The target is ACP phosphodiesterase from Bacteroidota: MNYLAHIFLSFGDEKVAIGNVIADFVKGKKLNNYETDIRKGILIHREIDSFTDQHSLVRQGKRRLSAYRHYSGVIMDMYYDHLLAKNWSKYSDEPLQEFTSRYYRLFSDHRELIPDKANYLLYHMSRGDWLYNYQFEEGLHAALSGMAKRTPYESGMEHAITELKRDMDVLEEEFAVFFDEIIHHIHIFTAQLEAE

The starting binder is a nanobody, numbered sequentially along its chain: QVQLVESGGGLVQAGGSLRLSCVVSGSISKVYLMGWYRQAPGKQRELVAAIDSLDMTYYVDSVKGRFTISKDNAKKTVYLQMNSLKPEDTADYFCNLVAQSPDNPKVWGQGTQVTVSS

Predicted complex (target, then binder):
Amino acid sequence: MNYLAHIFLSFGDEKVAIGNVIADFVKGKKLNNYETDIRKGILIHREIDSFTDQHSLVRQGKRRLSAYRHYSGVIMDMYYDHLLAKNWSKYSDEPLQEFTSRYYRLFSDHRELIPDKANYLLYHMSRGDWLYNYQFEEGLHAALSGMAKRTPYESGMEHAITELKRDMDVLEEEFAVFFDEIIHHIHIFTAQLEAE
Amino acid sequence: QVQLVESGGGLVQAGGSLRLSCVVSGSISKVYLMGWYRQAPGKQRELVAAIDSLDMTYYVDSVKGRFTISKDNAKKTVYLQMNSLKPEDTADYFCNLVAQSPDNPKVWGQGTQVTVSS
């Protein structure tokens, strides 16, 4: 899953959300350079990715995208953020626009805690309102097109809206089951970290 | 402001049963998870059992098949039914919750002591 889901699965903890969004820029033991709650967010990010990558429904979705080969995972991550945003009211009483605006402000207010490469990404995410726009097919297409331009080979990811429309009914069903399971799993993982 | 009041602990012989209760009071937002932790003297606190808003459950391996977590939303109460108790279950038992809040404060009660004699 991508940034919207990672922020949501931080369950309102601001420092955990910071750790969750910067985790891709923090390698190995360098997580120890961060305060405790940001470090917990980095660990939660890694657990979200591990649970997602091993999940049978996610693997089934990747198999339907076999033509995209090693990009199938990234495409599935974007599909799931789209489905989360599209179905947002099932998972939150806070409107999506209020949620995304609050977190853009949070990241801007904590720039000194965030690596420069992550600040650059989060700045453009905020200006483009990426998280809010994930609910729309046009927003998903824009995200996939942007990622396709950054690959060294023609990935074809900009065309993955075709497979989204083809598979929408099964993706909606798979996402509903998967997302309830990951919510439970991450609540337990977070509770176990709190015991420490 | 949320308050958690645990009750139902006590002294019991091995093989016996106890039922713990946790009553939630005060102003609460949407509750995502309720759980029981335990801490024995000189040990780290561990998550024993939890139940989420969809009634999905978690149990630590050492209590599976013996302990059952449940909730009563009308009474704002979570229960831990502890059967086939063993001396190693001796600990202070604490209730906790995770709620929808930007501050989502961890609130611990005083706990309830469970002592299992051989």

All structures and outcomes here are computed from predicted interfaces, and none is measured.

The first candidate is V31I, in the binder's CDR1, where the valine has no lasting contact with the target. The replacement is predicted to render the binder about as sticky as before. Isoleucine finds no partner either, so the extra methyl group probably has nothing to bury itself against. The starting design remains the incumbent.

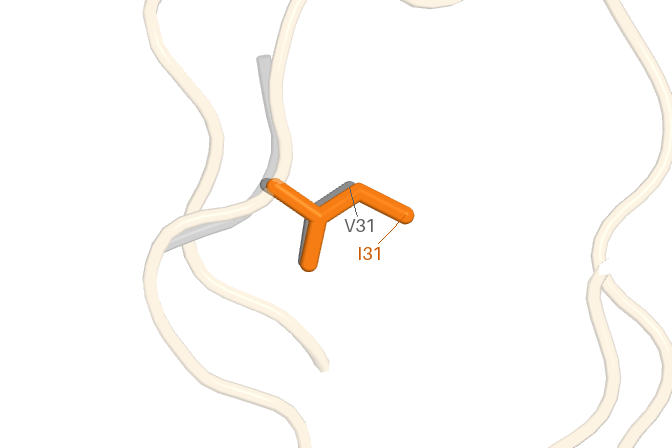
Binder V31I, with the old side chain gray and the new one orange; target residues, blue in close-ups, are too distant to be drawn here. Throughout, dashed lines are the polar contacts of just the one model drawn; the discussion ignores those that don't recur across predictions.

Next is Y58V/K106Y. In CDR2, Y58 lies against target I188 and hydrogen-bonds to Q192, while K106 in CDR3 rests on target E194. Predicted affinity falls far below the incumbent's, and the binder can no longer be placed reliably. Valine has neither the ring nor the hydroxyl for those tyrosine contacts, but removing a positive charge beside a glutamate could also contribute.

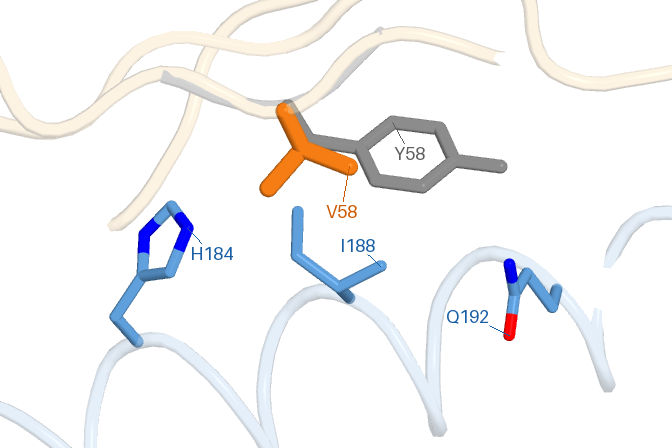
Binder Y58V, laid onto the incumbent's pose, with target H184, I188 and Q192.

Y32L/Y58G replaces two binder tyrosines, one in CDR1 that leans on target H187 and the one spanning target I188 and Q192. Grafting the pair onto the incumbent greatly loosens its modelled grip. No convincing binding mode emerges. Stripping two aromatic rings from the same target helix probably costs considerable buried surface, though their shares cannot be separated.

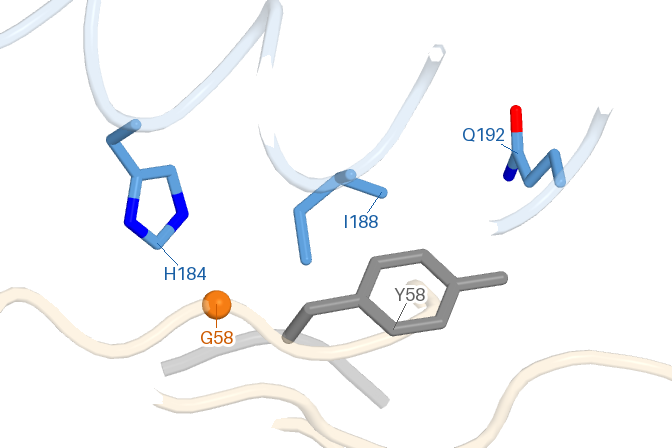
Binder Y58G beside target H184, I188 and Q192.

D52L/Y58V pairs the valine at 58 with a replacement of binder D52, which sits against target H184 and hydrogen-bonds to it. Together they weaken predicted binding severely, leaving the pose uncertain. Leucine is roughly aspartate's shape but cannot accept a hydrogen bond through its side chain, so CDR2 presumably loses polar anchors at both H184 and Q192 of the target.

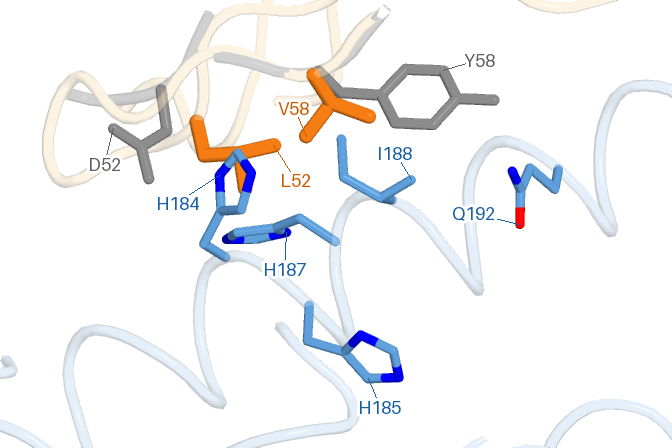
Binder D52L/Y58V, laid onto the incumbent's pose, with target H184, H185, H187, I188 and Q192.

L33M/Y58R changes the CDR1 leucine lying across target H187 and I188, along with the tyrosine that shares I188. Given this pair, we would expect greatly diminished binding. There is no dependable pose from which to read contacts. Every candidate lacking Y58 has fared badly, which suggests that it matters, although each carries a second replacement.

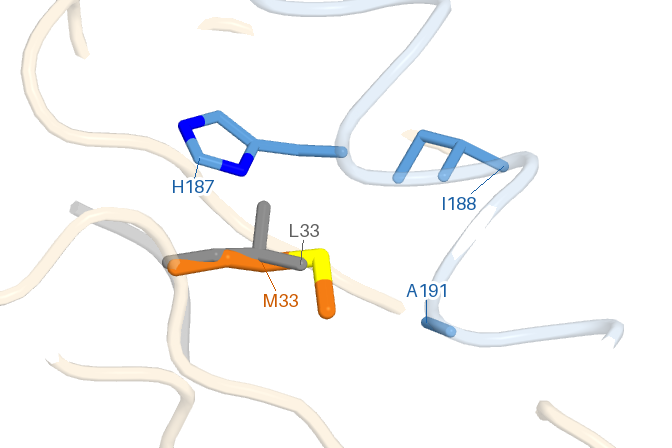
Binder L33M, laid onto the incumbent's pose, with target H187, I188 and A191.

M56H alters a CDR2 methionine that runs along target E181 and H184. It renders the binder far less sticky in the prediction. The histidine keeps target H184 but loses E181, and new contacts from binder Y32, Q100 and P105 to target F11, S92 and G12, respectively, do not compensate. A flexible methionine may span adjacent helical turns in a way that a rigid ring cannot.

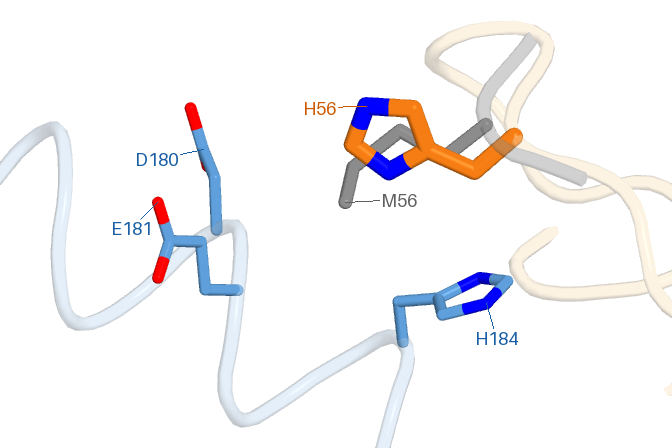
Binder M56H with target D180, E181 and H184.

S101D puts an acid in CDR3, where the serine only grazes target G12. Predicted affinity is essentially retained, and the incumbent stays. The aspartate has no persistent partner, so the serine's glancing contact was probably worth little.

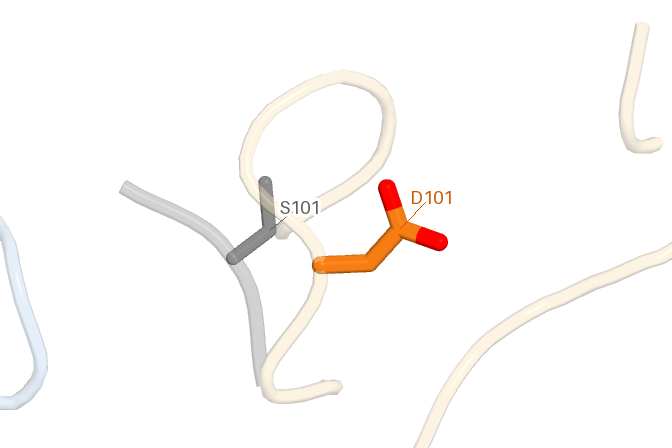
Binder S101D, with the old binder laid onto the new pose and no target residue near enough to draw.

M56Q/P102H replaces the methionine on target E181 and H184, plus a CDR3 proline that brushes target G12. Grafted onto the incumbent, these loosen its computed grip a great deal. The pose shifts, binder H102 meets target R102, and binder Q56 holds only target H184. Glutamine is flexible yet loses E181 just as histidine does, so methionine's nonpolar character may be what counts, though the proline replacement clouds the comparison.

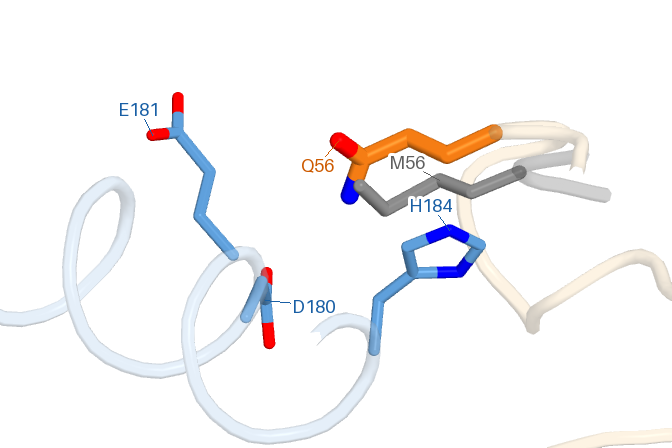
Binder M56Q with target D180, E181 and H184.

Y32F/S101R removes the hydroxyl from the ring on target H187 and puts arginine in place of the serine near target G12. The pair strengthens predicted binding and becomes the incumbent. Binder F32 still lies on H187, while R101 has no stable partner, so the contacts do not explain the gain. Longer-range attraction to nearby target acids is possible, but neither replacement can be credited alone.

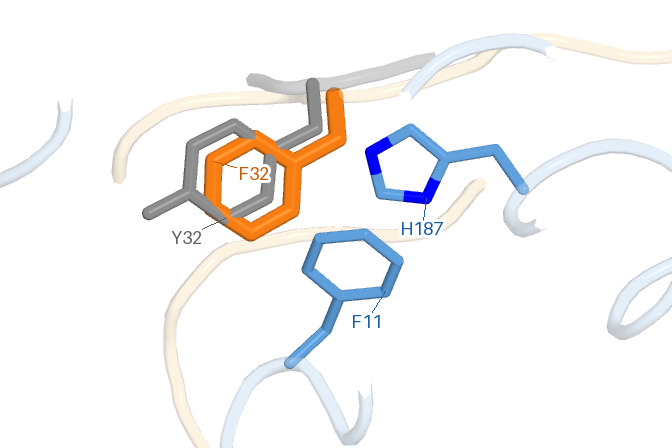
Binder Y32F with target F11 and H187.

In CDR2, L54Y/T57N changes a leucine resting on target D180 and a threonine in light contact with target H184. With these, binding is expected to diminish. Binder Y54 makes no lasting contact, and N57 still only skims H184. Elsewhere, binder F32 gains target F11 and binder Y37 hydrogen-bonds to the backbone of target A191, without making up the difference. The bulkier tyrosine may not fit where leucine does.

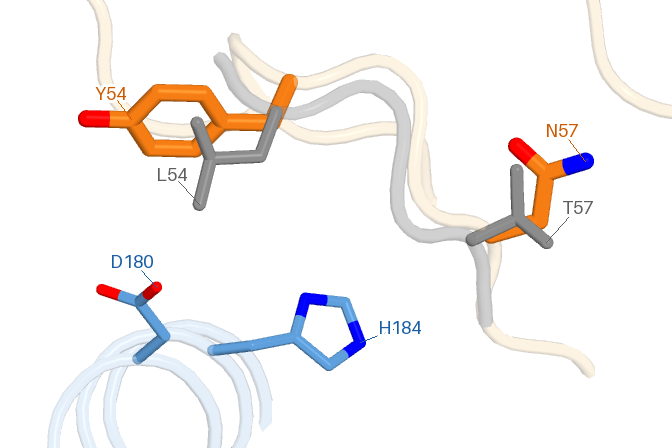
Binder L54Y/T57N with target D180 and H184.

D52L/P102T replaces the aspartate bonded to target H184 and the proline, which in this incumbent sits against target G12. The modelled binder becomes far less sticky and has no trustworthy pose. Loss of the hydrogen bond is again a plausible cause, though a more flexible CDR3 could add to it.

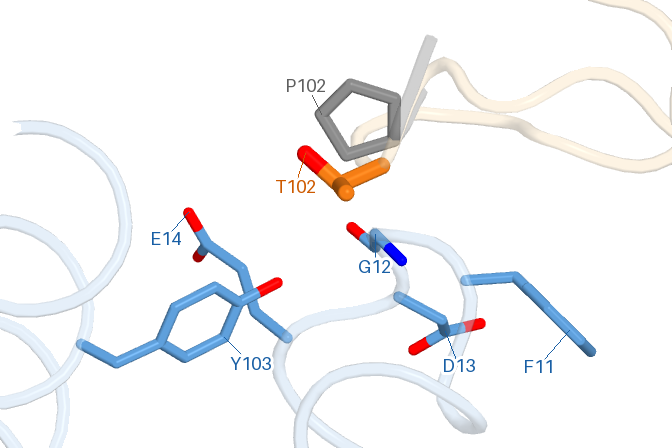
Binder P102T, laid onto the incumbent's pose, with target F11, G12, D13, E14 and Y103.

D52H changes that same partner of target H184 on its own. Predicted affinity drops steeply against the incumbent, and the binder's placement is again unresolved. Here the loss belongs to position 52. Since both histidine and leucine appear only in poor candidates, the site likely needs a compact, negatively charged hydrogen-bond acceptor.

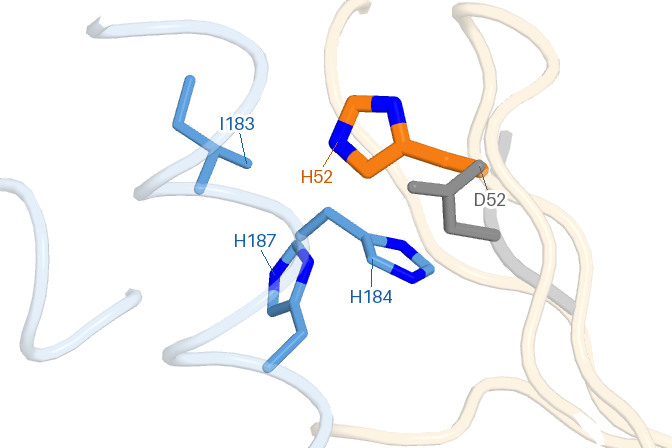
Binder D52H with target I183, H184 and H187.

P102G/K106R replaces the proline on target G12 and a lysine that now forms salt bridges with target D37 and E194. Adding both to the incumbent loosens its predicted grip. Binder G102 merely brushes target G12 and E14, and binder R106 keeps only the E194 bridge. Binder F32, Y37 and Q100 gain contacts with target F11, A191 and S92, but binder L33, R45 and L47 lose theirs with target I188, A195 and Q192. A floppier loop and a missing salt bridge could each unsettle the fit along the helix.

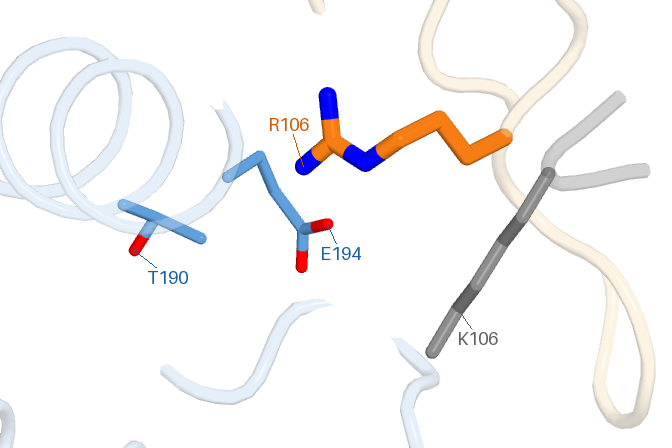
Binder K106R, with the old binder laid onto the new pose, beside target T190 and E194.

F32Y/D103K restores tyrosine at the ring on target H187 and reverses the charge of a CDR3 aspartate with no regular target contact. These replacements strengthen computed binding, giving a new incumbent that also keeps R101. Binder Y32 stays on H187 and K103 reaches target G12, while binder Y37 loses its packing against target A191. Lysine may suit a target loop bearing D13 and E14 better than aspartate does, although no salt bridge appears and the restored hydroxyl may contribute.

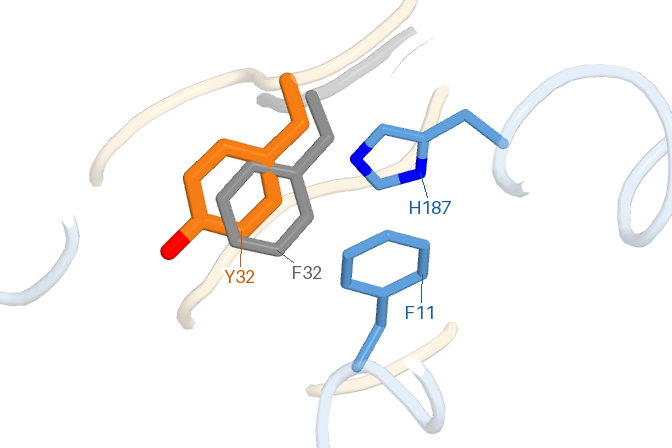
Binder F32Y with target F11 and H187.

K30R/A50W changes a CDR1 lysine salt-bridged to target D93 and a CDR2 alanine just within reach of target I188. Given these, the expectation is for much weaker binding. The complex has no well-defined pose. Arginine preserves the charge, so a tryptophan crowding the helix is the likelier cause, but neither is tested alone.

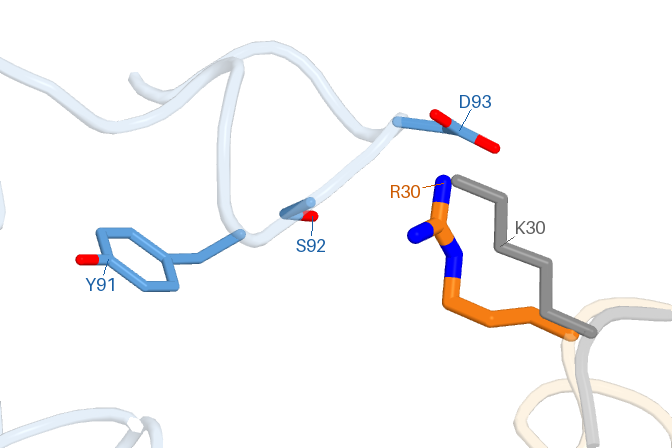
Binder K30R, laid onto the incumbent's pose, with target Y91, S92 and D93.

K103D/N104M returns the lysine on target G12 to aspartate and replaces an asparagine that grazes target D13. This renders the binder much less sticky by prediction. Neither new side chain holds a contact, and the pose moves. Binder Y32 and L47 come off target H187 and Q192, while binder K30, M56 and P102 pick up the target's S89 backbone, D180 and G12. This fits a preference for positive charge at 103, though N104M may share the blame.

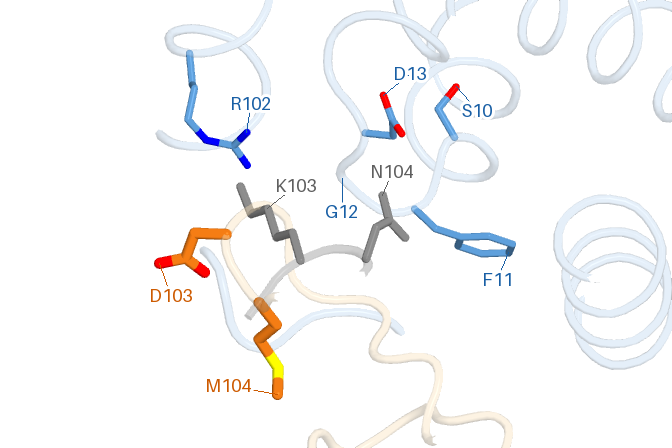
Binder K103D/N104M with target S10, F11, G12, D13 and R102.

V98R lengthens a CDR3 valine that only just reaches target H187. Predicted affinity improves over the incumbent, and the replacement is kept. The arginine hydrogen-bonds to target H187, lies along T190 and A191, and forms a salt bridge with E194; binder Y32 also gains target F11. Arginine probably suits this site because its long stem covers the helix surface while its charged tip finds polar partners.

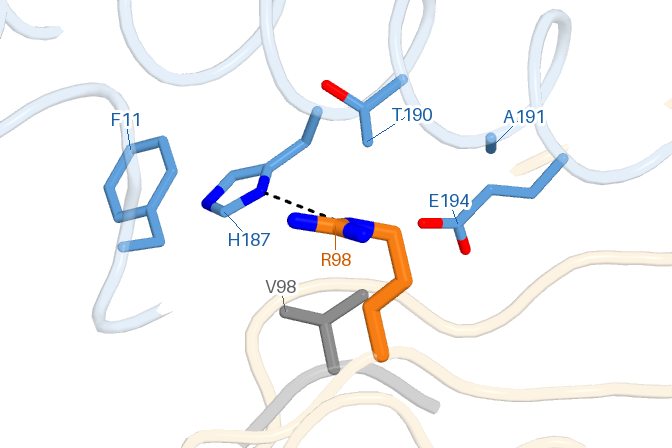
Binder V98R with target F11, H187, T190, A191 and E194.

The best design overall carries V98R/S101R/D103K, has a confidently modelled interface, and is predicted to bind far better than the start: QVQLVESGGGLVQAGGSLRLSCVVSGSISKVYLMGWYRQAPGKQRELVAAIDSLDMTYYVDSVKGRFTISKDNAKKTVYLQMNSLKPEDTADYFCNLRAQRPKNPKVWGQGTQVTVSS

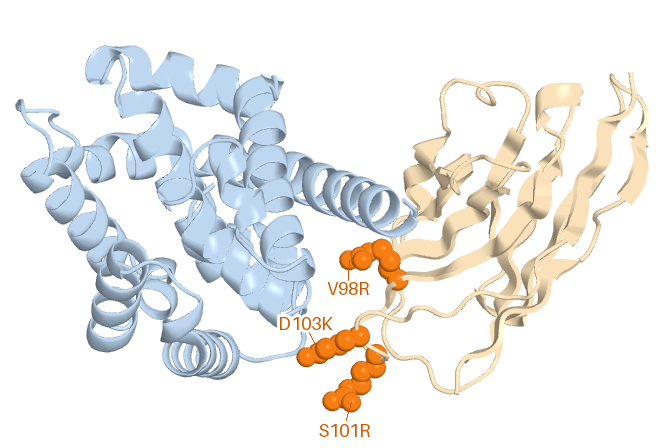
The whole final complex, with the target pale blue, the binder pale orange and the side chains of V98R/S101R/D103K as orange spheres.

The predictions favor a binder that covers the target helix from D180 to A195. At target H184, they favor a compact hydrogen-bonding aspartate at binder position 52 and a flexible, nonpolar methionine at 56, supported by the backbone of T57. Farther along, they favor arginine at binder 98, reaching from target H187 to E194. Positions 52, 56 and 98 each have the support of a single replacement.

Paired replacements suggest keeping binder Y58 for target I188 and Q192, an aromatic ring at binder 32 for target H187, and leucines at binder 33 and 54. Framework Y37 and L47 complete the packing but are untested. Positive charge at binder 101 and 103 accompanies predicted gains, although neither belongs to the core of the final interface. The predictions argue against histidine or leucine at 52, histidine or glutamine at 56, and giving up the tyrosine at 58, and more tentatively against adding bulk at 50 or 54 or replacing the proline at 102.